Student: An arginine projects from a helix of the target, a bacterial metalloregulator of the ArsR/SmtB transcription factor family, and faces a 63-residue minibinder.

The target's sequence is: MTDKREVCDEFCVSPEAVSQVKSKMLAEVEVGHMAEIFKVLGDKTRISILQALMQKELCVCDISAALEMTPSAVSHQLRVLRQARLVKNRREGKNIYYSIDDAHVAAFFVQALEHVRHG

The binder starts as: PSPREEARMELEELKRWVERDEVNLKHAFYYVKMKLADAKDLGDEELIRLAEEILEMIKKKMQ

Predicted complex (target, then binder):
Amino acid sequence: MTDKREVCDEFCVSPEAVSQVKSKMLAEVEVGHMAEIFKVLGDKTRISILQALMQKELCVCDISAALEMTPSAVSHQLRVLRQARLVKNRREGKNIYYSIDDAHVAAFFVQALEHVRHG
Amino acid sequence: PSPREEARMELEELKRWVERDEVNLKHAFYYVKMKLADAKDLGDEELIRLAEEILEMIKKKMQ
């Protein structure tokens, strides 16, 4: 009945179901972008910076003080976060502030936190 | 404008803010350091020189 080669013999769904799954797979570029975002988020220091920015728009000095990090180390992390479009900056008066890039980024953290708290 | 042209325009605007004392120098210092790192990743010598020029201006004003 089953071929003894390394093929699935009893665990496959229908060929039609497999074909439908294949047709609905994300583009490789989108998968790559998603993977990069999670790679950037997989860092305790970057999570801490994002948590602070979830609460309030902050300048580099504020973040430095809140997290007890040097301004240079904060700046490096902000560059990584900005390149991933997780944070943005703006000028107000003489000051440069950083914030969460958009509502989708904020939603990621809320959902992740909820999962951690209920898991 | 292209991403490189946008970066140059952004740095030129920041340069004017530094010249006119319209930006917190410490904030600008770390912001321009980020832009310098970006320019080095691109290998863009014009952006590198502009960013370095702005950093020197900031350092002089902070003395």
């Amino acid at each position: 009945m089953t071929d003894k080669r390394e093929v699935c013999d009893e665990f496959c769904v229908s060929p039609e179901a497999v074909s439908q799954v294949k047709s609905k797979m994300l583009a490789e570029v989108e998968v790559g972008h998603m993977a990069e975002i999670f790679k950037v988020l997989g860092d305790k220091t970057r999570i801490s910076i994002l948590q602070a920015l979830m609460q309030k728009e902050l300048c580099v000095c504020d973040i430095s003080a809140a997290l007890e990090m040097t301004p240079s180390a904060v700046s490096h992390q902000l560059r990584v976060l900005r390149q991933a479009r997780l944070v943005k900056n703006r000028r107000e008066g003489k000051n440069i502030y950083y914030s969460i890039d958009d509502a989708h980024v904020a939603a990621f953290f809320v959902q992740a936190l909820e999962h951690v708290r209920h898991g | 404008p292209s991403p490189r042209e946008e970066a140059r325009m952004e740095l030129e605007e920041l340069k004017r803010w530094v010249e006119r004392d319209e930006v917190n120098l410490k904030h600008a210092f770390y912001y321009v350091k980020m832009k310098l790192a970006d320019a080095k990743d691109l290998g863009d010598e014009e952006l590198i020189r502009l960013a370095e020029e702005i950093l020197e201006m900031i350092k002089k004003k902070m003395q």

How do they meet?

Tutor: Every structure and outcome here is computed, not measured. That arginine, target Arg79, forms salt bridges with Asp38 and Asp41 on the binder's second helix. The loop preceding that helix lies against target Arg91, Lys94 and Ile96.

Student: In that loop, binder Glu22 makes a backbone hydrogen bond to target Arg91. Is Glu22 to Asn favourable for binding?

Tutor: No, it is predicted to be highly unfavourable, with no reliable placement on the target. Losing a negative charge near two basic target residues may be responsible. The starting design remains the current lead, on which each variant is built until one improves on it.

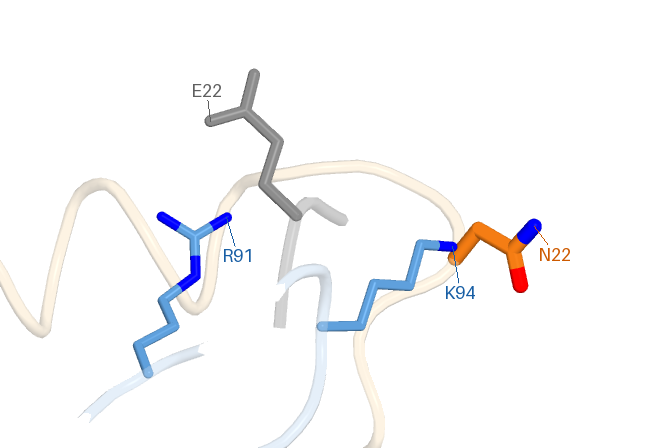
Glu22 to Asn, overlaid on the earlier pose, with the old side chain gray, the new one orange, and target Arg91 and Lys94 blue. In every panel, a dashed line is a polar contact in that particular model; the text counts only contacts that most of the models share.

Student: Binder Ser2 has no steady contact. His27 rests against target Cys59, Asn95 and Ile96, bonding to the Ile96 backbone; Tyr30 covers target Pro71, Ser72 and Ser75; Ala37 meets target Arg79. Do Ser2 to Thr, His27 to Gln, Tyr30 to Phe and Ala37 to Gly together give a stronger binder, a weaker one, or no change?

Tutor: Essentially no predicted change, so none is kept. Gln27 retains the backbone bond and adds a hydrogen bond to target Asn95, while Phe30 also reaches target Val60. Some packing against target Ile96, Arg79 and Ser75 disappears, so gains and losses may cancel.

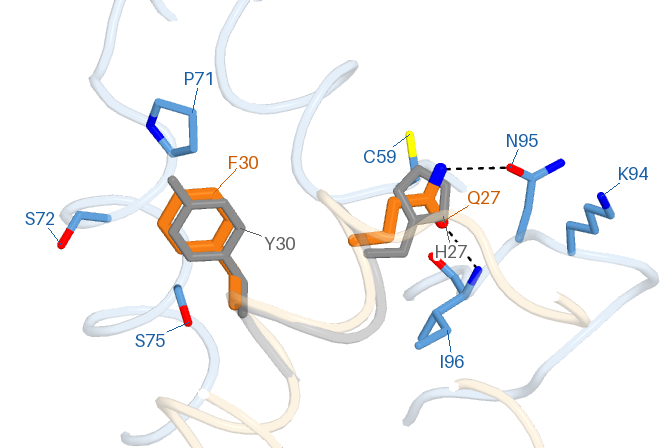
His27 to Gln and Tyr30 to Phe, with target Cys59, Pro71, Ser75, Asn95 and Ile96.

Student: Binder Met34, in the second helix, nestles among target Ser75, Leu78, Arg79 and Tyr98. Is binding lower or higher after Met34 to Gln?

Tutor: Predicted binding is higher, and this becomes the current lead. Gln34 still leans on Arg79 and now hydrogen-bonds to target Ser75, Arg82 and Tyr98. An amide of similar reach probably satisfies polar groups that methionine merely covers.

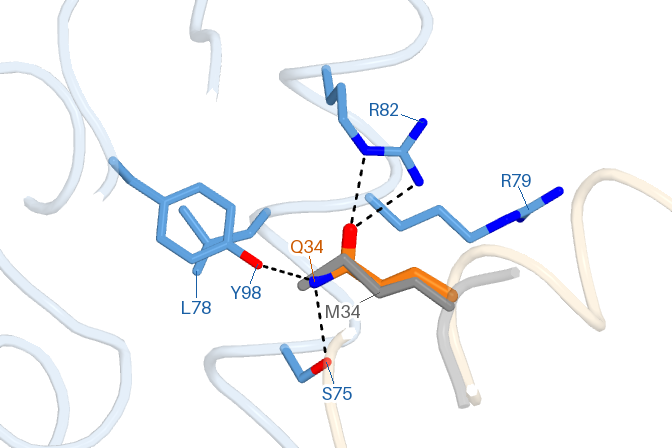
Met34 to Gln among target Ser75, Leu78, Arg79, Arg82 and Tyr98.

Student: Binder Asp41 pairs with target Arg79. Does Asp41 to Phe strengthen or weaken the complex?

Tutor: It greatly weakens the modelled complex, leaving no dependable arrangement. A phenyl ring cannot replace the salt bridge, and its bulk may also interfere.

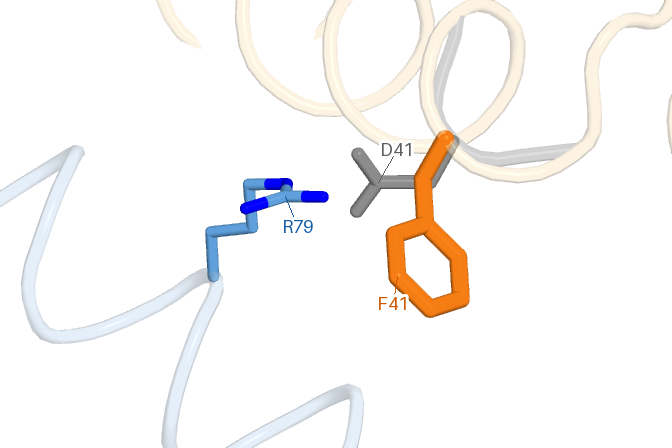
Asp41 to Phe, overlaid on the earlier pose beside target Arg79.

Student: Glu13, in the binder's first helix, has no lasting target contact. Does Glu13 to Phe improve recognition?

Tutor: No, predicted recognition worsens sharply, and the binder's position becomes uncertain. The contacts do not explain why.

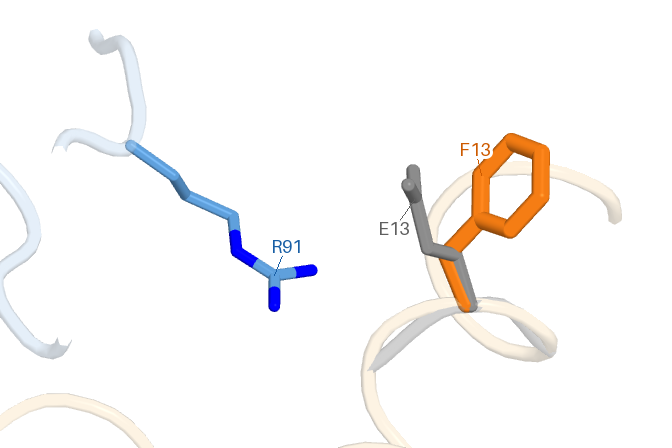
Glu13 to Phe, overlaid on the earlier pose with target Arg91.

Student: Glu6, in the same helix, also lacks a steady partner on the target. Is Glu6 to Gln favourable?

Tutor: No, on this lead it is computed to be very unfavourable. No convincing complex emerges, though no direct contact accounts for that.

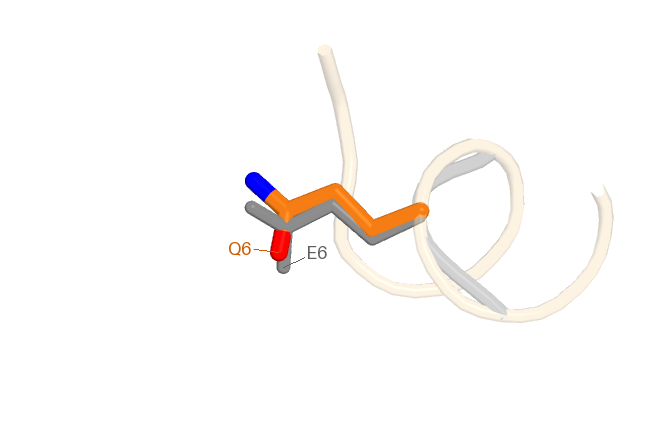
Glu6 to Gln, overlaid on the earlier pose.

Student: Binder Leu14, in the first helix, makes no steady contact, and Glu22 now just grazes target Gly93 and Lys94. Where does Leu14 to Lys with Glu22 to Asp belong: stronger, weaker or unchanged?

Tutor: A much weaker binder is predicted, without a settled placement. Lysine might disturb the fold, or the shorter acid might alter the loop; their effects cannot be separated.

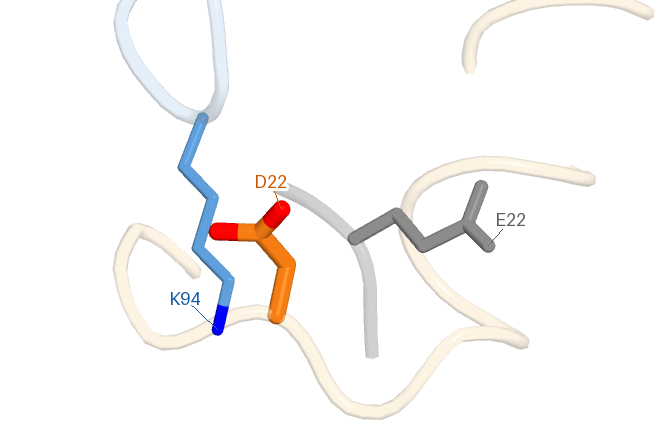
Glu22 to Asp, overlaid on the earlier pose near target Lys94.

Student: Binder Ala28, in the second helix, brushes target Ile96. Is binding lower or higher after Ala28 to Leu with Leu14 to Ala?

Tutor: Far lower, by prediction. Leu28 still only brushes Ile96, Ala14 has no steady contact, and binder Val23 gains packing against target Arg91. That hardly explains the drop; altered packing inside the binder might.

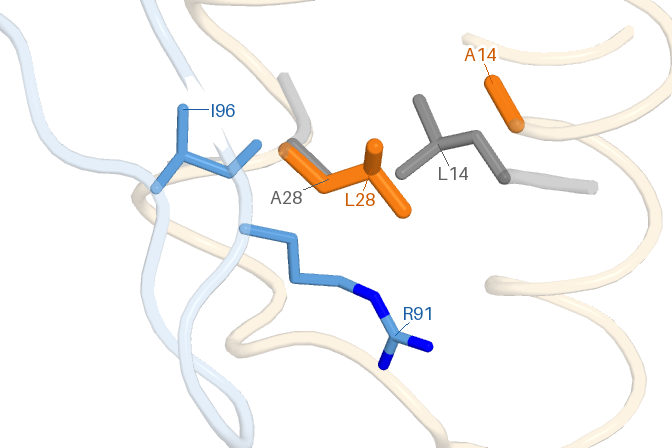
Ala28 to Leu and Leu14 to Ala, with target Arg91 and Ile96.

Student: Binder His27 bonds to the target's Ile96 backbone, and Gln34 to its Ser75, Arg82 and Tyr98. Do His27 to Leu and Gln34 to Gly strengthen or weaken the complex?

Tutor: They are expected to weaken it severely, and no clear docking remains. Neither replacement can make side-chain hydrogen bonds, a plausible cause, although either edit could dominate.

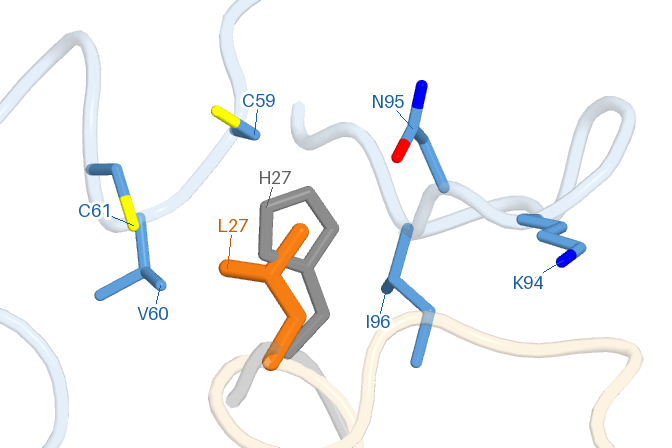
His27 to Leu, overlaid on the earlier pose near target Cys59, Asn95 and Ile96.

Student: Binder Ala37 sits against target Arg79 and makes a backbone hydrogen bond to it. Does Ala37 to Lys improve recognition?

Tutor: No, computed recognition worsens. Lys37 still touches Arg79, but the hydrogen bond is gone. A long, positive side chain probably makes a poor neighbour for arginine.

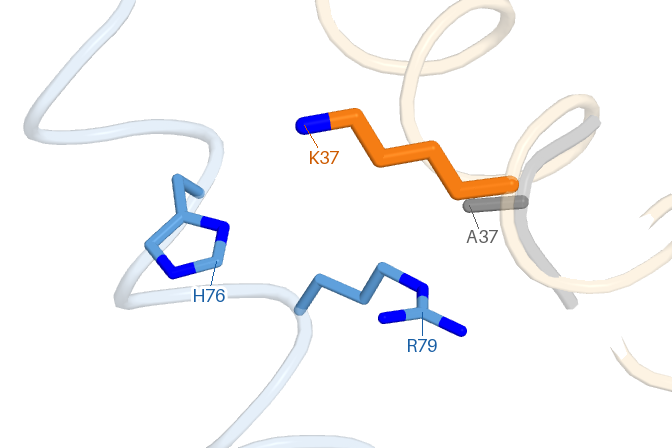
Ala37 to Lys beside target His76 and Arg79.

Student: The current lead still carries only Met34 to Gln. Its Ser2 and first-helix Arg20 lack steady contacts, His27 lies against target Cys59, Asn95 and Ile96, and Asp41 pairs with target Arg79. Are Ser2 to Thr, Arg20 to Asn, His27 to Gln and Asp41 to Glu favourable together?

Tutor: Yes, they are predicted to be favourable, and all four enter the current lead. Gln27 trades packing on target Ile96 for a hydrogen bond to Asn95, keeping the backbone bond. Glu41 holds the salt bridge and also bonds to target Gln83, presumably through its extra reach. Binder Gln34 adds a bond to the target's Ser75 backbone, while Thr2 and Asn20 stay out of steady contact. The richer network may explain the gain, but no single edit can claim it.

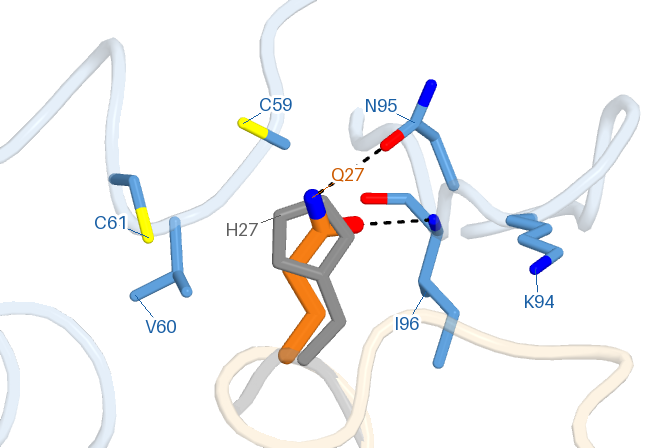
His27 to Gln beside target Cys59, Asn95 and Ile96.

Student: Binder Tyr30 covers target Pro71, Ser72 and Ser75, beside the hydrogen bonds of binder Gln34. Is a variant with Tyr30 to Thr and Gln34 to Met stronger, weaker or unchanged?

Tutor: Much weaker in the prediction, with no trustworthy bound structure. Methionine reverses an earlier gain, and threonine probably covers less surface than the ring.

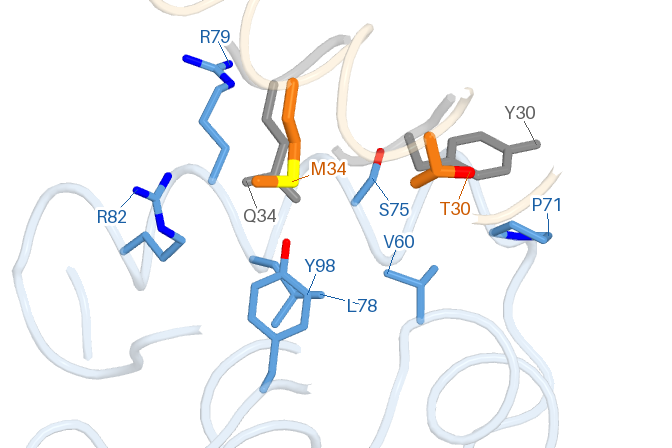
Gln34 to Met and Tyr30 to Thr, with target Pro71, Ser75, Arg82 and Tyr98.

Student: Binder Gln27 bonds to target Asn95 and Ile96, and Ala37 adjoins target Arg79. Is binding lower or higher after Gln27 to Met with Ala37 to Gly?

Tutor: Modelled binding is far lower, and the placement is unresolved. Glycine appears in an earlier neutral combination, which points tentatively to the lost amide, though glycine could also loosen the helix.

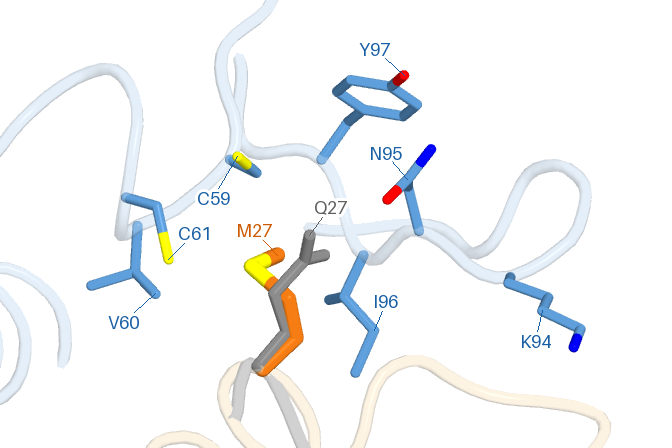
Gln27 to Met, overlaid on the earlier pose near target Cys59, Asn95 and Ile96.

Student: Binder Val23 and Tyr31 touch target Ile96, with Tyr31 also reaching target Asn89. Binder Asn24 bonds backbone to backbone with target Lys94, and Ala37 meets target Arg79. Do Val23 to Tyr, Asn24 to Asp, Tyr31 to Asn and Ala37 to Gln strengthen or weaken the complex?

Tutor: They weaken the predicted complex drastically, leaving no credible fit. Disrupted hydrophobic packing around Ile96 is one possible cause among several.

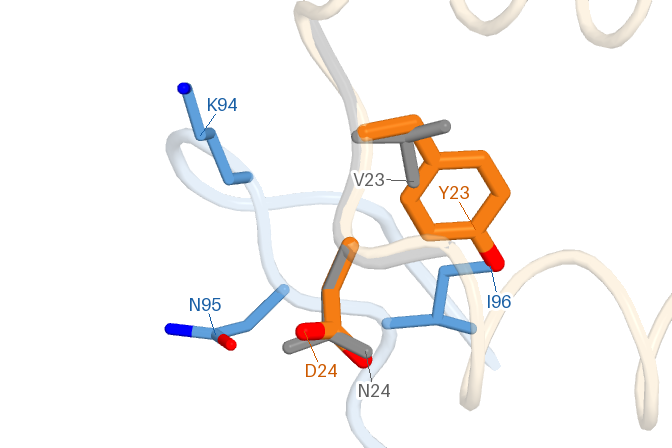
Val23 to Tyr and Asn24 to Asp, overlaid on the earlier pose with target Lys94, Asn95 and Ile96.

Student: Neither Ala7 nor Leu14 in the binder's first helix steadily touches the target. Does Ala7 to Val with Leu14 to Ala improve recognition?

Tutor: Yes, predicted recognition improves, and both join the current lead. Neither gains a contact, and binder Tyr31 loses its packing against target Asn89, so the contacts offer no explanation. The helices may settle together differently. Ala14 also appears in a much poorer variant alongside Leu28, so context seems to matter.

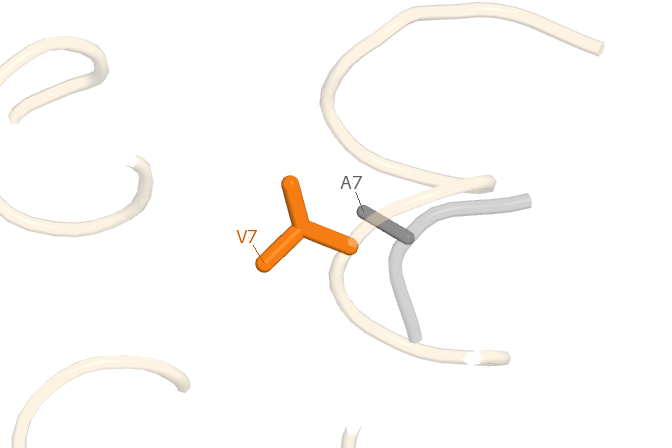
Ala7 to Val in the binder.

Student: Binder Glu22, Tyr30, Tyr31 and Ala37 meet target Arg91, Ser75, Ile96 and Arg79, respectively. Is combining Glu22 to Leu, Tyr30 to Glu, Tyr31 to Asn and Ala37 to Glu favourable?

Tutor: No, it is computed to be strongly unfavourable, with no well-defined binding position. Removing both rings probably strips away packing, but the other edits may contribute.

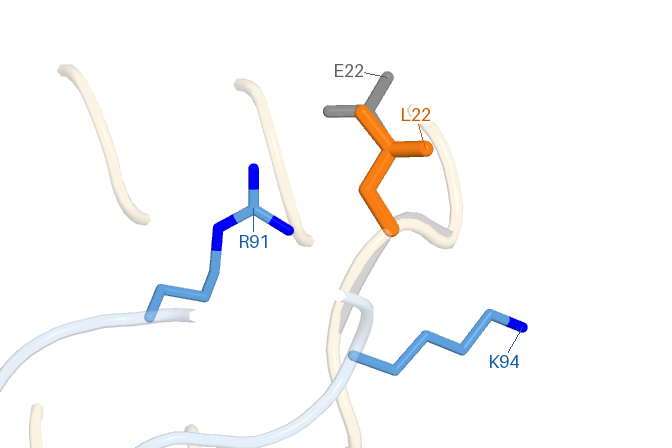
Glu22 to Leu, overlaid on the earlier pose near target Arg91 and Lys94.

Student: Pro1 at the binder's tip and Glu10 in its first helix lack steady contacts. Does Pro1 to Ser with Glu10 to Asp count as stronger, weaker or unchanged?

Tutor: About unchanged, by prediction, so neither is kept. Neither new residue engages the target, which may be why.

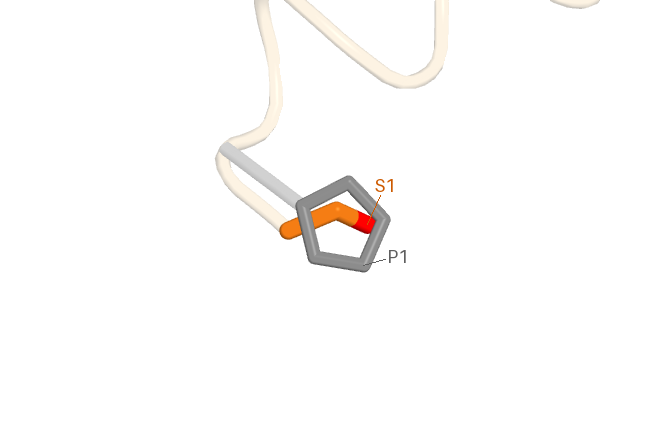
Pro1 to Ser in the binder.

Student: Binder Glu6 still has no steady contact. Is binding lower or higher after Glu6 to Gln on the current lead?

Tutor: Neither; predicted binding is essentially the same, and the lead stands. Gln6 finds no target partner. The same edit is very damaging in the earlier background, a difference the contacts leave unexplained.

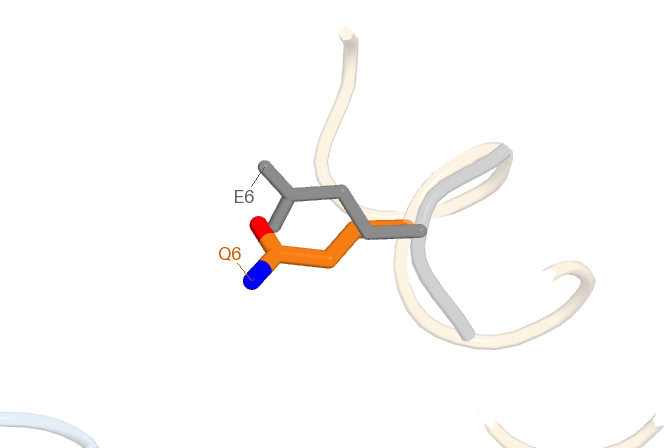
Glu6 to Gln in the binder.

Student: Do Pro1 to Ser and Glu6 to Gln together, both outside the contact surface, strengthen or weaken the complex?

Tutor: They do neither in the prediction, and are not kept. Both positions remain without steady contacts, consistent with little effect.

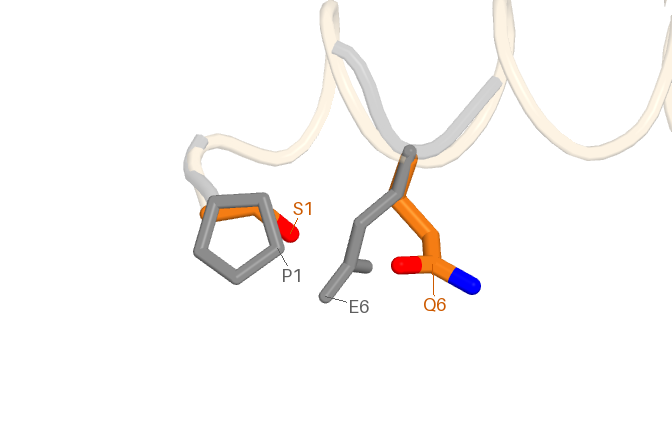
Pro1 to Ser and Glu6 to Gln in the binder.

Student: Which design comes out best?

Tutor: The one carrying Ser2 to Thr, Ala7 to Val, Leu14 to Ala, Arg20 to Asn, His27 to Gln, Met34 to Gln and Asp41 to Glu. It is predicted to bind far better than the start, with a confidently modelled interface.

Its sequence is: PTPREEVRMELEEAKRWVENDEVNLKQAFYYVKQKLADAKELGDEELIRLAEEILEMIKKKMQ

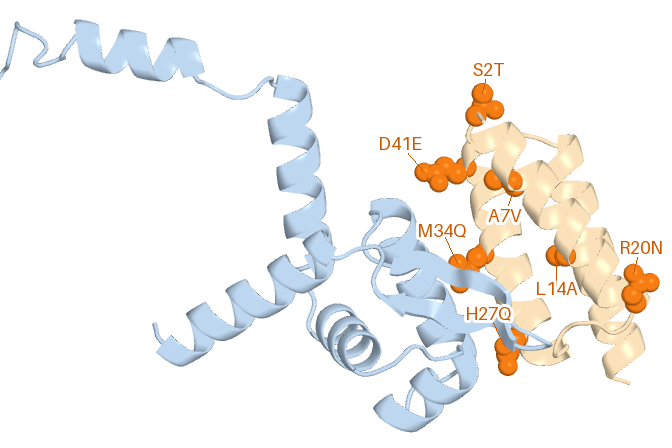
The final complex, with the target pale blue, the binder pale orange and side chains that differ from the start as orange spheres.

Student: What does this target want from a binder?

Tutor: The predictions favour hydrogen-bonding side chains along the binder's second helix. The clearest case is Gln34, facing target Ser75, Arg82 and Tyr98. Binder Gln27 suits target Asn95 and the Ile96 backbone, though histidine also serves. Acids at binder positions 38 and 41 complement target Arg79, with a small Ala37 alongside.

They also favour packing around those bonds: an aromatic ring at binder position 30 over target Pro71, and binder Val23 and Tyr31 against target Ile96, although that evidence comes from combined edits. The binder's loop is best left with Glu22 and its backbone bonds to target Arg91 and Lys94.

The predictions argue against hydrophobic replacements at binder positions 27, 34 and 41, and against lysine at 37. Even first-helix edits with no target contact can shift predicted binding either way, so each needs judging in the design that carries it.